A nanobody must grip a patch of protein surface that mixes helices and loops and offers no single kind of chemistry. Here the target is ribulose phosphate epimerase from Acidimicrobiales, and the sequence shown may be one domain of it. The patch combines small nonpolar side chains, which favor close, greasy contact, with several acids and a few arginines, which need charged or polar partners. A good binder has to serve both without putting the wrong chemistry in the wrong place. Everything below, structures and outcomes alike, is a structure model's prediction that no experiment has tested.

Target sequence: MTEISAQKHDSYPGFPGVERYGAERSPEDERAHRKEMCALGYRIFGAQRWGQLGDGHVSARDPILTDHFWLLDWGVAFSAATPDRLVLVGPGGDVMDEDGNPTGAVNTAGYNIHAPLLEARPDVVSACHTHTAYGTPWSANVEPFRALSQESTAFVFDQALFDDEEVEVLSVEGGKRIAAAMGDAKFCILRNHGSLTVGRTVEEAVGWFVMAERVAEVHVKAPNGKAISDGAAAVAAATMSTDLTGWRVFQWLRRSVLDG

Starting nanobody: QVQLQESGGGLVQAGGSLRLSCAASGSTSGIIQMGWYRQAPGKQRELVAVIIPDLTEYADSVKGRFTISRDNAKNTVYLQMDSLRPEDTAVYYCNAVSIRGELEDYWGQGTQVTVSS

Here is the predicted structure of the unmutated complex.
């Protein structure tokens, strides 16, 4: 019996040495956690040599001021990211510290992409975007991912394509169009630009972003590859495409890229 | 995020046929399986048929009599029910399984099928 059911996908919700997936925290502890994961996300990206031209952003919605989000202060290298180097962005684009004092700056395109997306998706905590060695070239094909590999089955039923030539996002109106194209998907290809991921945790958004880069590499290197059949891809997606999987990818990245 | 609208239920004599339809709307690109379940009075809901792209599967009690099919252009799944028996009398529910963050089951409101002897 190949029937897929949400109830039969009972997975251990953990990773050795890490607080369990879905652990509840006080608002203050959750803020600290999101800021820490956001900074680690930037450092994971920096270890990939992404963001070196001033491109890219990882956002984290504040759990106390839920219409605010954290980004890395403009000018801080991804490899140097720490929780204390994040800045809080409010409605209308004001940039401040945790106490509300004006400080710092953010990438304008980052604000234009992330603010409308987080507003459209109140349950989303984090979005990730940067220009990358494979995601950016693949985006020039203006095509969604096909089921070319095991990892690709994480995206093929949960992706979108922003087929709009606004490669420089000059206003929040462009970000609203991106959010509309993305709908409730976790991954979006921005044509001629790069990859965008979201997550209900920072870990998920970051994990998905790095996994999507691996999938983009397969597409660039095997453009004529034969896809996994839709039925087999659907069966694999029931495990590969869950938020728990994205969260675990982050834990592996943290351990193998930063700790190792 | 997925809404399911069923139709096609009704009263039919034993040996007759009915065709159920279920139209999906909303975030349908995340749907990885659709299917039909049924529940008779005093019994547990049971699987009738599922369709995954490229694959179909049936409960033993309906094999050879029921056929599930899908019209992707209309986001609609069908259950063709032939050689109906009084034992097929039940509320038939459309189900969709989506993978958007979590695996999620979506259910229609149900449509009554009554097979008279």
């Amino acid at each position: 019996m190949t029937e897929i059911s949400a109830q039969k996908h009972d997975s251990y919700p953990g990773f050795p040495g890490v607080e369990r997936y879905g652990a509840e925290r006080s608002p203050e502890d959750e803020r600290a956690h999101r800021k820490e994961m956001c900074a680690l996300g930037y450092r994971i990206f920096g270890a990939q040599r992404w963001g070196q031209l001033g491109d890219g952003h990882v956002s984290a919605r504040d759990p106390i001021l839920t219409d605010h989000f954290w980004l890395l202060d403009w000018g801080v290298a991804f490899s140097a990211a720490t929780p204390d180097r994040l800045v809080l962005v409010g409605p209308g684009g004001d940039v401040m510290d945790e106490d509300g004092n004006p400080t710092g700056a953010v990438n304008t395109a980052g604000y234009n992409i992330h603010a409308p997306l987080l507003e459209a998706r109140p349950d989303v905590v984090s979005a990730c975007h940067t220009h990358t060695a494979y995601g950016t070239p693949w985006s020039a094909n203006v095509e969604p991912f096909r089921a070319l590999s095991q990892e690709s089955t994480a995206f093929v039923f949960d992706q979108a394509l922003f087929d709009d030539e606004e490669v420089e996002v000059l206003s929040v109106e462009g970000g609203k169009r991106i959010a509309a194209a993305m709908g409730d998907a976790k991954f979006c290809i921005l044509r001629n630009h790069g990859s965008l991921t979201v997550g209900r945790t920072v870990e998920e958004a970051v994990g998905w972003f790095v996994m999507a880069e691996r999938v983009a590499e397969v597409h660039v290197k095997a453009p004529n590859g034969k896809a996994i059949s839709d039925g087999a891809a659907a069966v694999a997606a029931a495990t590969m495409s869950t938020d728990l999987t994205g969260w675990r990818v982050f834990q592996w990245l943290r351990r193998s890229v930063l700790d190792g | 995020q997925v809404q399911l609208q069923e139709s096609g239920g009704g009263l039919v004599q034993a040996g007759g046929s009915l065709r159920l339809s279920c139209a999906a709307s909303g975030s349908t690109s995340g749907i990885i399986q659709m299917g039909w379940y049924r529940q008779a009075p005093g019994k547990q809901r049971e699987l009738v048929a599922v369709i995954i792209p490229d694959l179909t599967e049936y409960a033993d009690s309906v094999k050879g009599r029921f056929t599930i099919s899908r019209d992707n252009a209309k986001n609609t799944v069908y259950l063709q029910m032939d050689s109906l028996r009084p034992e097929d009398t039940a509320v038939y529910y459309c189900n969709a399984v989506s993978i958007r963050g979590e695996l999620e089951d979506y259910w229609g409101q149900g449509t009554q099928v009554t097979v008279s002897s």

Residues are numbered sequentially along each chain. In the starting model, all three of the binder's variable loops (CDRs) touch the target. Binder I32 in CDR1 and L103 in CDR3 lie against nonpolar target residues, including I4 and A238. Binder R100 in CDR3 forms salt bridges with target D158 and D184, while CDR2 runs along target T2, E3, D230 and G231. Each candidate below changes one or two binder residues of the parent, the best design so far.

The first candidate carries G30R + L55I. G30, in CDR1, makes only slight contact with target F157, and L55, in CDR2, only grazes target T2. The pair is expected to enhance affinity, so this candidate becomes the parent. R30 now forms salt bridges with target D158 and D184, and I55 rests on target G231. Some older contacts disappear, including the hydrogen bond from binder S27 to D184. A positive side chain facing two acids probably helps, though the two mutations are not separated.

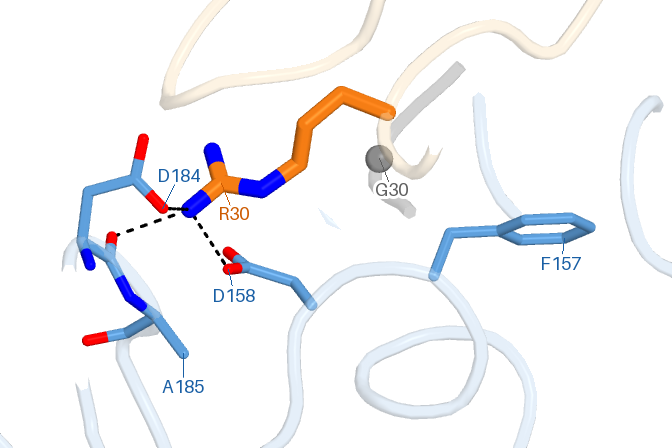
Close-up of G30R with target residues F157, D158, D184 and A185; the old side chain is gray, the new one orange and the target's residues blue. These views use one predicted model apiece and draw its polar contacts as dashes; the text follows the consensus of the predictions, so the two can differ.

Next comes R30I + L103R. In the parent, R30 holds its salt bridges to target D158 and D184, while L103 sits in CDR3 against target I4, A6, H9 and A238. Together the mutations are computed to be strongly unfavorable, and the parent stays. The model finds no reliable placement for this candidate, so there are no new contacts to interpret. The likely problem is a double mismatch: a nonpolar side chain replaces the charge facing the acids, and a charge enters a largely nonpolar area. How much each contributes is unknown.

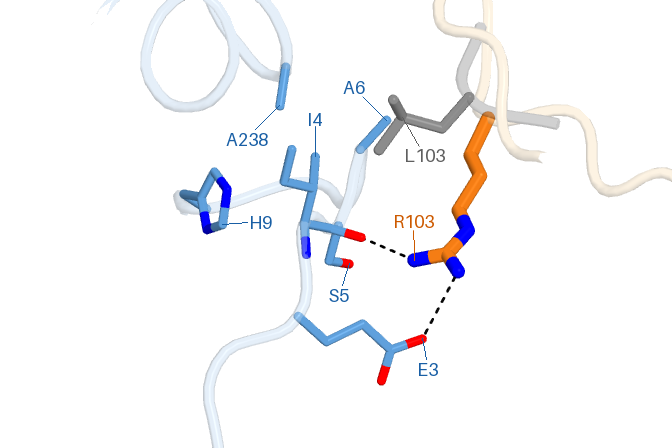
Close-up of L103R with target residues E3, I4, S5, A6, H9 and A238.

P53F is a single mutation in CDR2, where P53 touches target D230. This candidate is computed to be favorable, and it replaces the parent. F53 reaches more of the target, contacting F157, D230, G231 and A234. Binder I32 loses its contact with A238, and binder I52 loses its contact with V235. The larger aromatic side chain probably pays for those losses by covering more surface, and because the mutation stands alone, the predicted gain belongs to it.

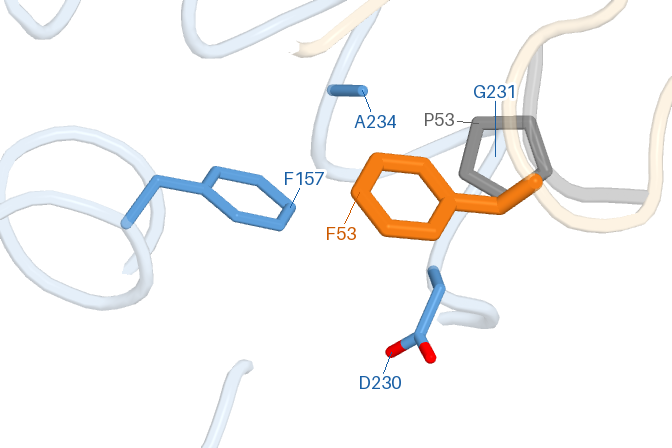
Close-up of P53F with target residues F157, D230, G231 and A234.

The following candidate combines E57F + R100F. E57, in CDR2, lies against target M1 and T2; R100, in CDR3, has a salt bridge with target D184. Affinity is expected to fall sharply, and the parent is kept. Again the model offers no trustworthy pose, so contacts for the two phenylalanines cannot be read. Both mutations remove a charge, and the loss of R100's positive charge beside an acid is a plausible cause, but E57F could share the blame.

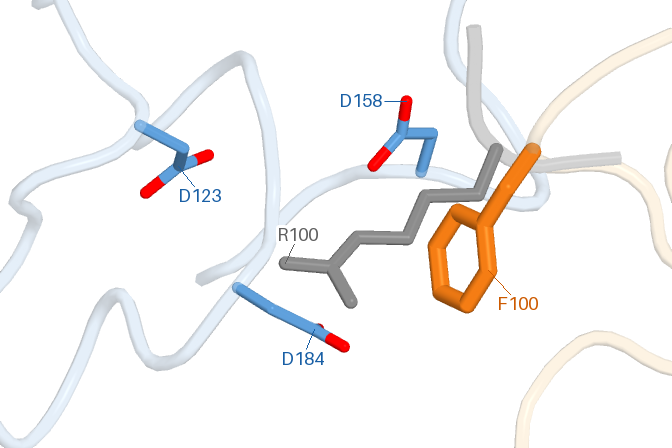
Close-up of R100F, with the variant laid onto the earlier design's pose, and target residues D123, D158 and D184.

Two neighbors in CDR3 change in E102D + L103Q. E102 comes only loosely near target R200, whereas L103 contacts target I4, A6, H9 and A238. The combination is computed to be strongly unfavorable, leaving the parent in place. The binder shifts on the target, and neither new side chain keeps a lasting contact. Binder R100 gains a salt bridge with D158, but binder I32 and Q33 lose their contacts with I4. Polar glutamine is probably a poor substitute for leucine in this mostly nonpolar area, though E102D has not been tested apart from it.

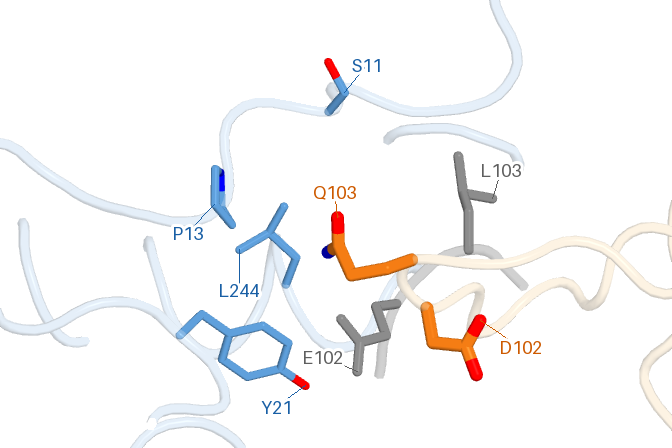
Close-up of L103Q and E102D, with the old binder laid onto the new pose, and target residues S11, P13, Y21 and L244.

T56I + G101H joins a CDR2 mutation to one in CDR3. T56 has no lasting contact with the target, while G101 pairs backbone to backbone with target D243. This candidate is expected to enhance affinity and becomes the parent. I56 still makes no lasting contact. H101 keeps the backbone pairing and adds side-chain hydrogen bonds to target R200 and D243, along with packing against both. Histidine's polar ring offers this part of the target something glycine cannot, which is the likelier source of the gain, but the contacts cannot rule out a contribution from I56.

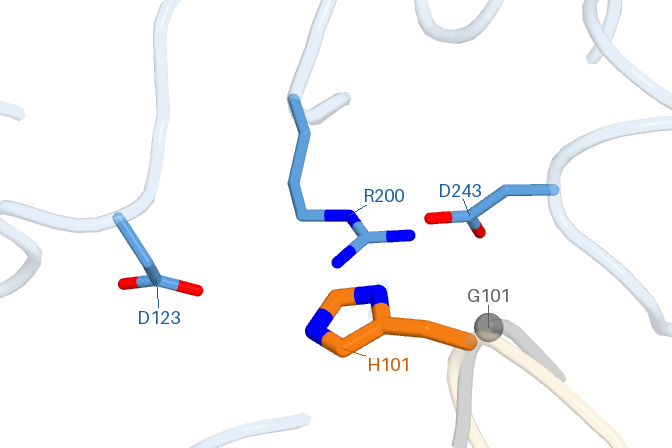
Close-up of G101H with target residues D123, R200 and D243.

The next mutation, I52G, stands alone in CDR2, where I52 packs against target I4. It is computed to be unfavorable, so the parent holds. G52 has only slight contact with target G231. Binder Y37 regains a hydrogen bond to E3 and binder D105 now touches A6, while Q33 and V50 lose contact with E3. The simplest inference is that glycine, lacking a nonpolar side chain, gives up useful contact with I4 that the gains elsewhere do not repay.

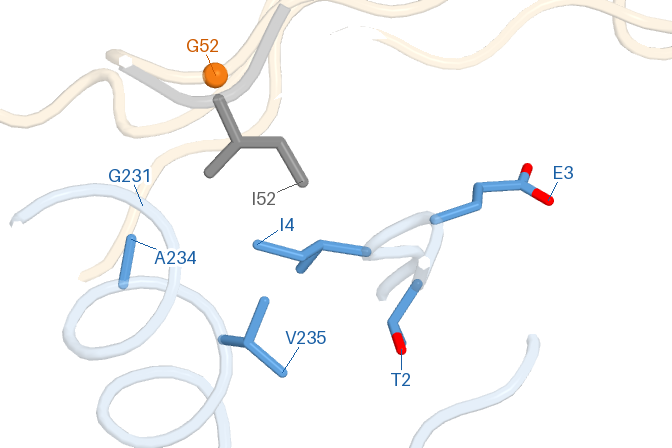
Close-up of I52G with target residues T2, E3, I4, G231, A234 and V235.

I55T + I99E replaces two isoleucines. I55, in CDR2, rests on target G231, and I99, in CDR3, rests on target S241. A large loss of affinity is expected, and the parent does not change. The model cannot place this candidate with confidence, so no replacement contacts can be described. Both mutations trade nonpolar surface for polarity, and I99E also adds a negative charge; either could be costly, and the result does not say which matters more.

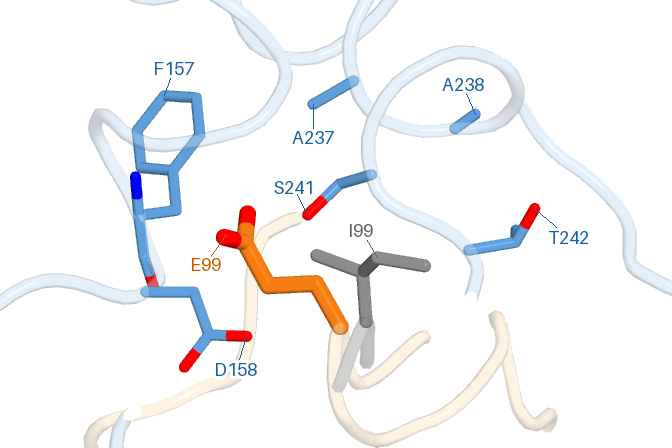
Close-up of I99E, with the variant laid onto the earlier design's pose, and target residues F157, D158, A237, A238, S241 and T242.

In R100M + H101N, both mutations fall in CDR3. R100 now has salt bridges with target D123 and D184 and a hydrogen bond to D184's backbone, despite lying near the like-charged target R121. H101 hydrogen-bonds to target R200 and D243. The candidate is computed to be strongly unfavorable, and the parent remains. M100 still touches D184 but has no salt bridge. N101 keeps its packing and its backbone pairing with D243, yet loses the side-chain hydrogen bonds. Methionine's lack of charge probably hurts beside the acids, with an unknown share due to H101N.

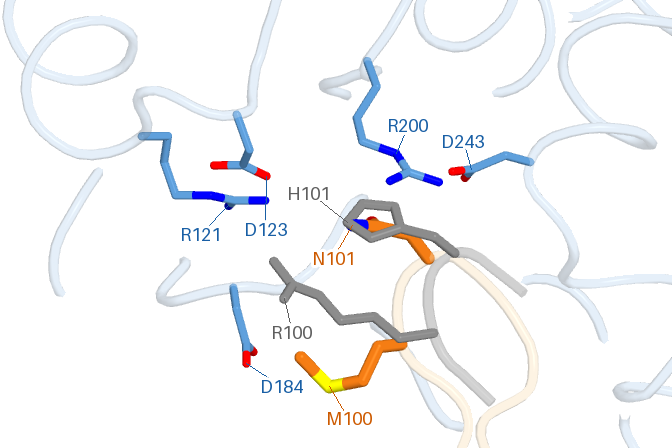
Close-up of H101N and R100M with target residues R121, D123, D184, R200 and D243.

The same two positions change again in R100F + H101G. The contacts at stake are R100's salt bridges with target D123 and D184, and H101's hydrogen bonds to target R200 and D243. Once more, affinity is expected to drop greatly, and the parent survives. No dependable pose emerges. Phenylalanine is large but uncharged, so size alone probably cannot replace arginine here. Glycine at 101 was present in earlier, confidently modelled parents, which makes it a less obvious culprit, but this pair does not isolate either mutation.

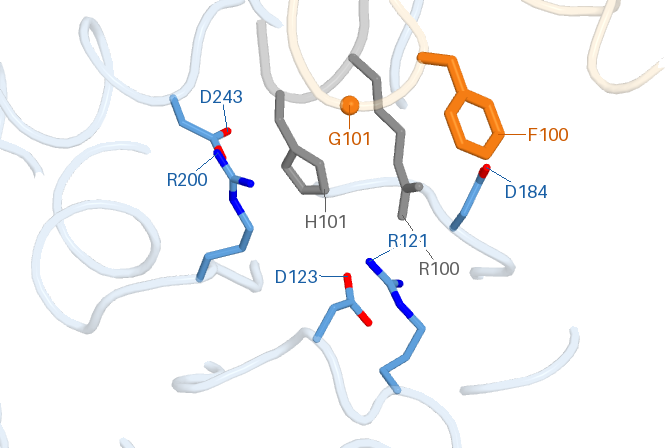
Close-up of H101G and R100F, with the variant laid onto the earlier design's pose, and target residues R121, D123, D184, R200 and D243.

F53P puts proline back at position 53 in CDR2, where F53 contacts target F157, D230, G231 and A234. This single mutation is computed to be strongly unfavorable, so F53 stays in the parent. P53 touches only D230. Binder I32 regains A238, Y37 regains its hydrogen bond to E3, and I52 touches T2, but these do not rescue the candidate. Losing the broad aromatic contact is the likely reason, in agreement with the earlier change in the opposite direction.

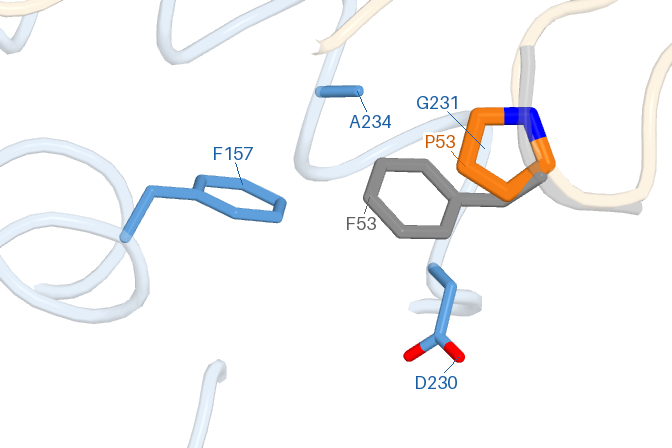
Close-up of F53P with target residues F157, D230, G231 and A234.

With I52N + V97Q, one mutation lies in CDR2 and the other in CDR3, and both original side chains pack against target I4. The prediction is a steep loss of affinity, and the parent stands. N52 does gain a hydrogen bond to the backbone of target G231, but Q97 has only slight contact with Q7. The binder also shifts, and I32 loses I4. Two polar side chains probably serve nonpolar I4 poorly; their separate effects remain unresolved.

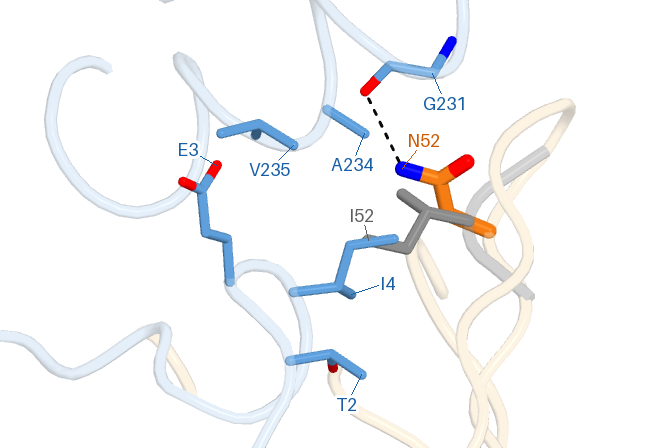
Close-up of I52N with target residues T2, E3, I4, G231, A234 and V235.

D105V is a single mutation in CDR3, where the side chain of D105 hydrogen-bonds to the backbone of target A6. It is expected to leave affinity about unchanged, and the parent is retained. V105 has no lasting contact with the target. Binder Y37 regains its hydrogen bond to E3, while Q33 and V50 lose contact with E3 and V97 loses I4. The contacts do not explain why these changes balance out.

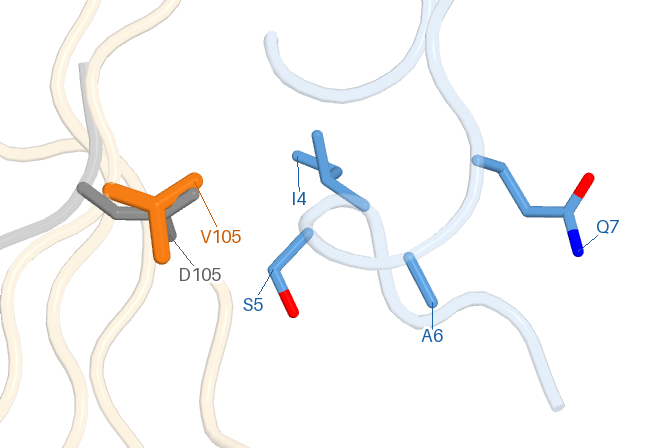
Close-up of D105V with target residues I4, S5, A6 and Q7.

V50I + I55F enlarges two CDR2 side chains. V50 packs against target E3, and I55 against target G231. The pair is computed to be roughly neutral, so the parent is not replaced. I50 keeps E3, and F55 extends from G231 to A232 and V235. Binder Y37 gains a hydrogen bond to E3, but Q33 and L47 lose contact with it. More contact at position 55 brings no clear predicted benefit, and the contacts do not show why.

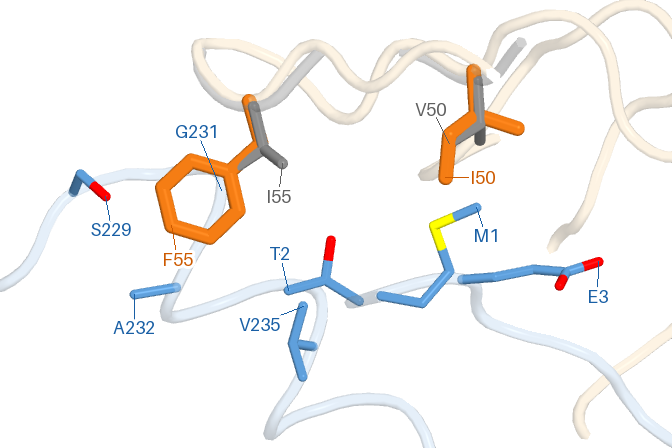
Close-up of I55F and V50I with target residues M1, T2, E3, S229, G231, A232 and V235.

The overall best is therefore the parent that gained T56I + G101H, which also carries G30R, L55I and P53F. It is predicted to bind far better than the starting design, with a confidently modelled interface.

Final nanobody: QVQLQESGGGLVQAGGSLRLSCAASGSTSRIIQMGWYRQAPGKQRELVAVIIFDIIEYADSVKGRFTISRDNAKNTVYLQMDSLRPEDTAVYYCNAVSIRHELEDYWGQGTQVTVSS

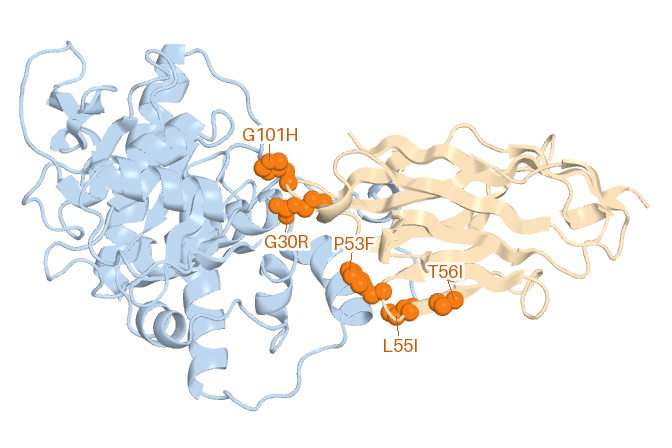
The whole final complex, with the target pale blue, the binder pale orange and the side chains that differ from the start shown as orange spheres.

What the predictions favor is a binder that matches each part of this surface with its own chemistry. The clearest lesson is at position 53, where single mutations in both directions favor a broad aromatic side chain against target F157, D230, G231 and A234 over proline. At position 52, a nonpolar side chain facing I4 is favored: glycine alone is unfavorable, and asparagine fares badly in a pair.

Positive charge at positions 30 and 100 suits the acids D158, D184 and D123. Every candidate that removes either arginine is strongly unfavorable, but always alongside another mutation, so this advice is well supported rather than proven. Position 103 seems to want a nonpolar side chain near I4, A6, H9 and A238; arginine and glutamine both appear in strongly unfavorable pairs. Histidine at 101 is a promising partner for R200 and D243, with its own contribution still unisolated.

Other positions call for more caution. Isoleucine at 55 and 99 is the safer choice over threonine and glutamate, which were tried only together, while phenylalanine at 55 is tolerated without clear gain. D105 appears replaceable by valine despite its hydrogen bond. The main things to avoid are uncharged replacements facing the acids, polar or charged ones in the nonpolar area, and the assumption that an added contact always means stronger predicted binding.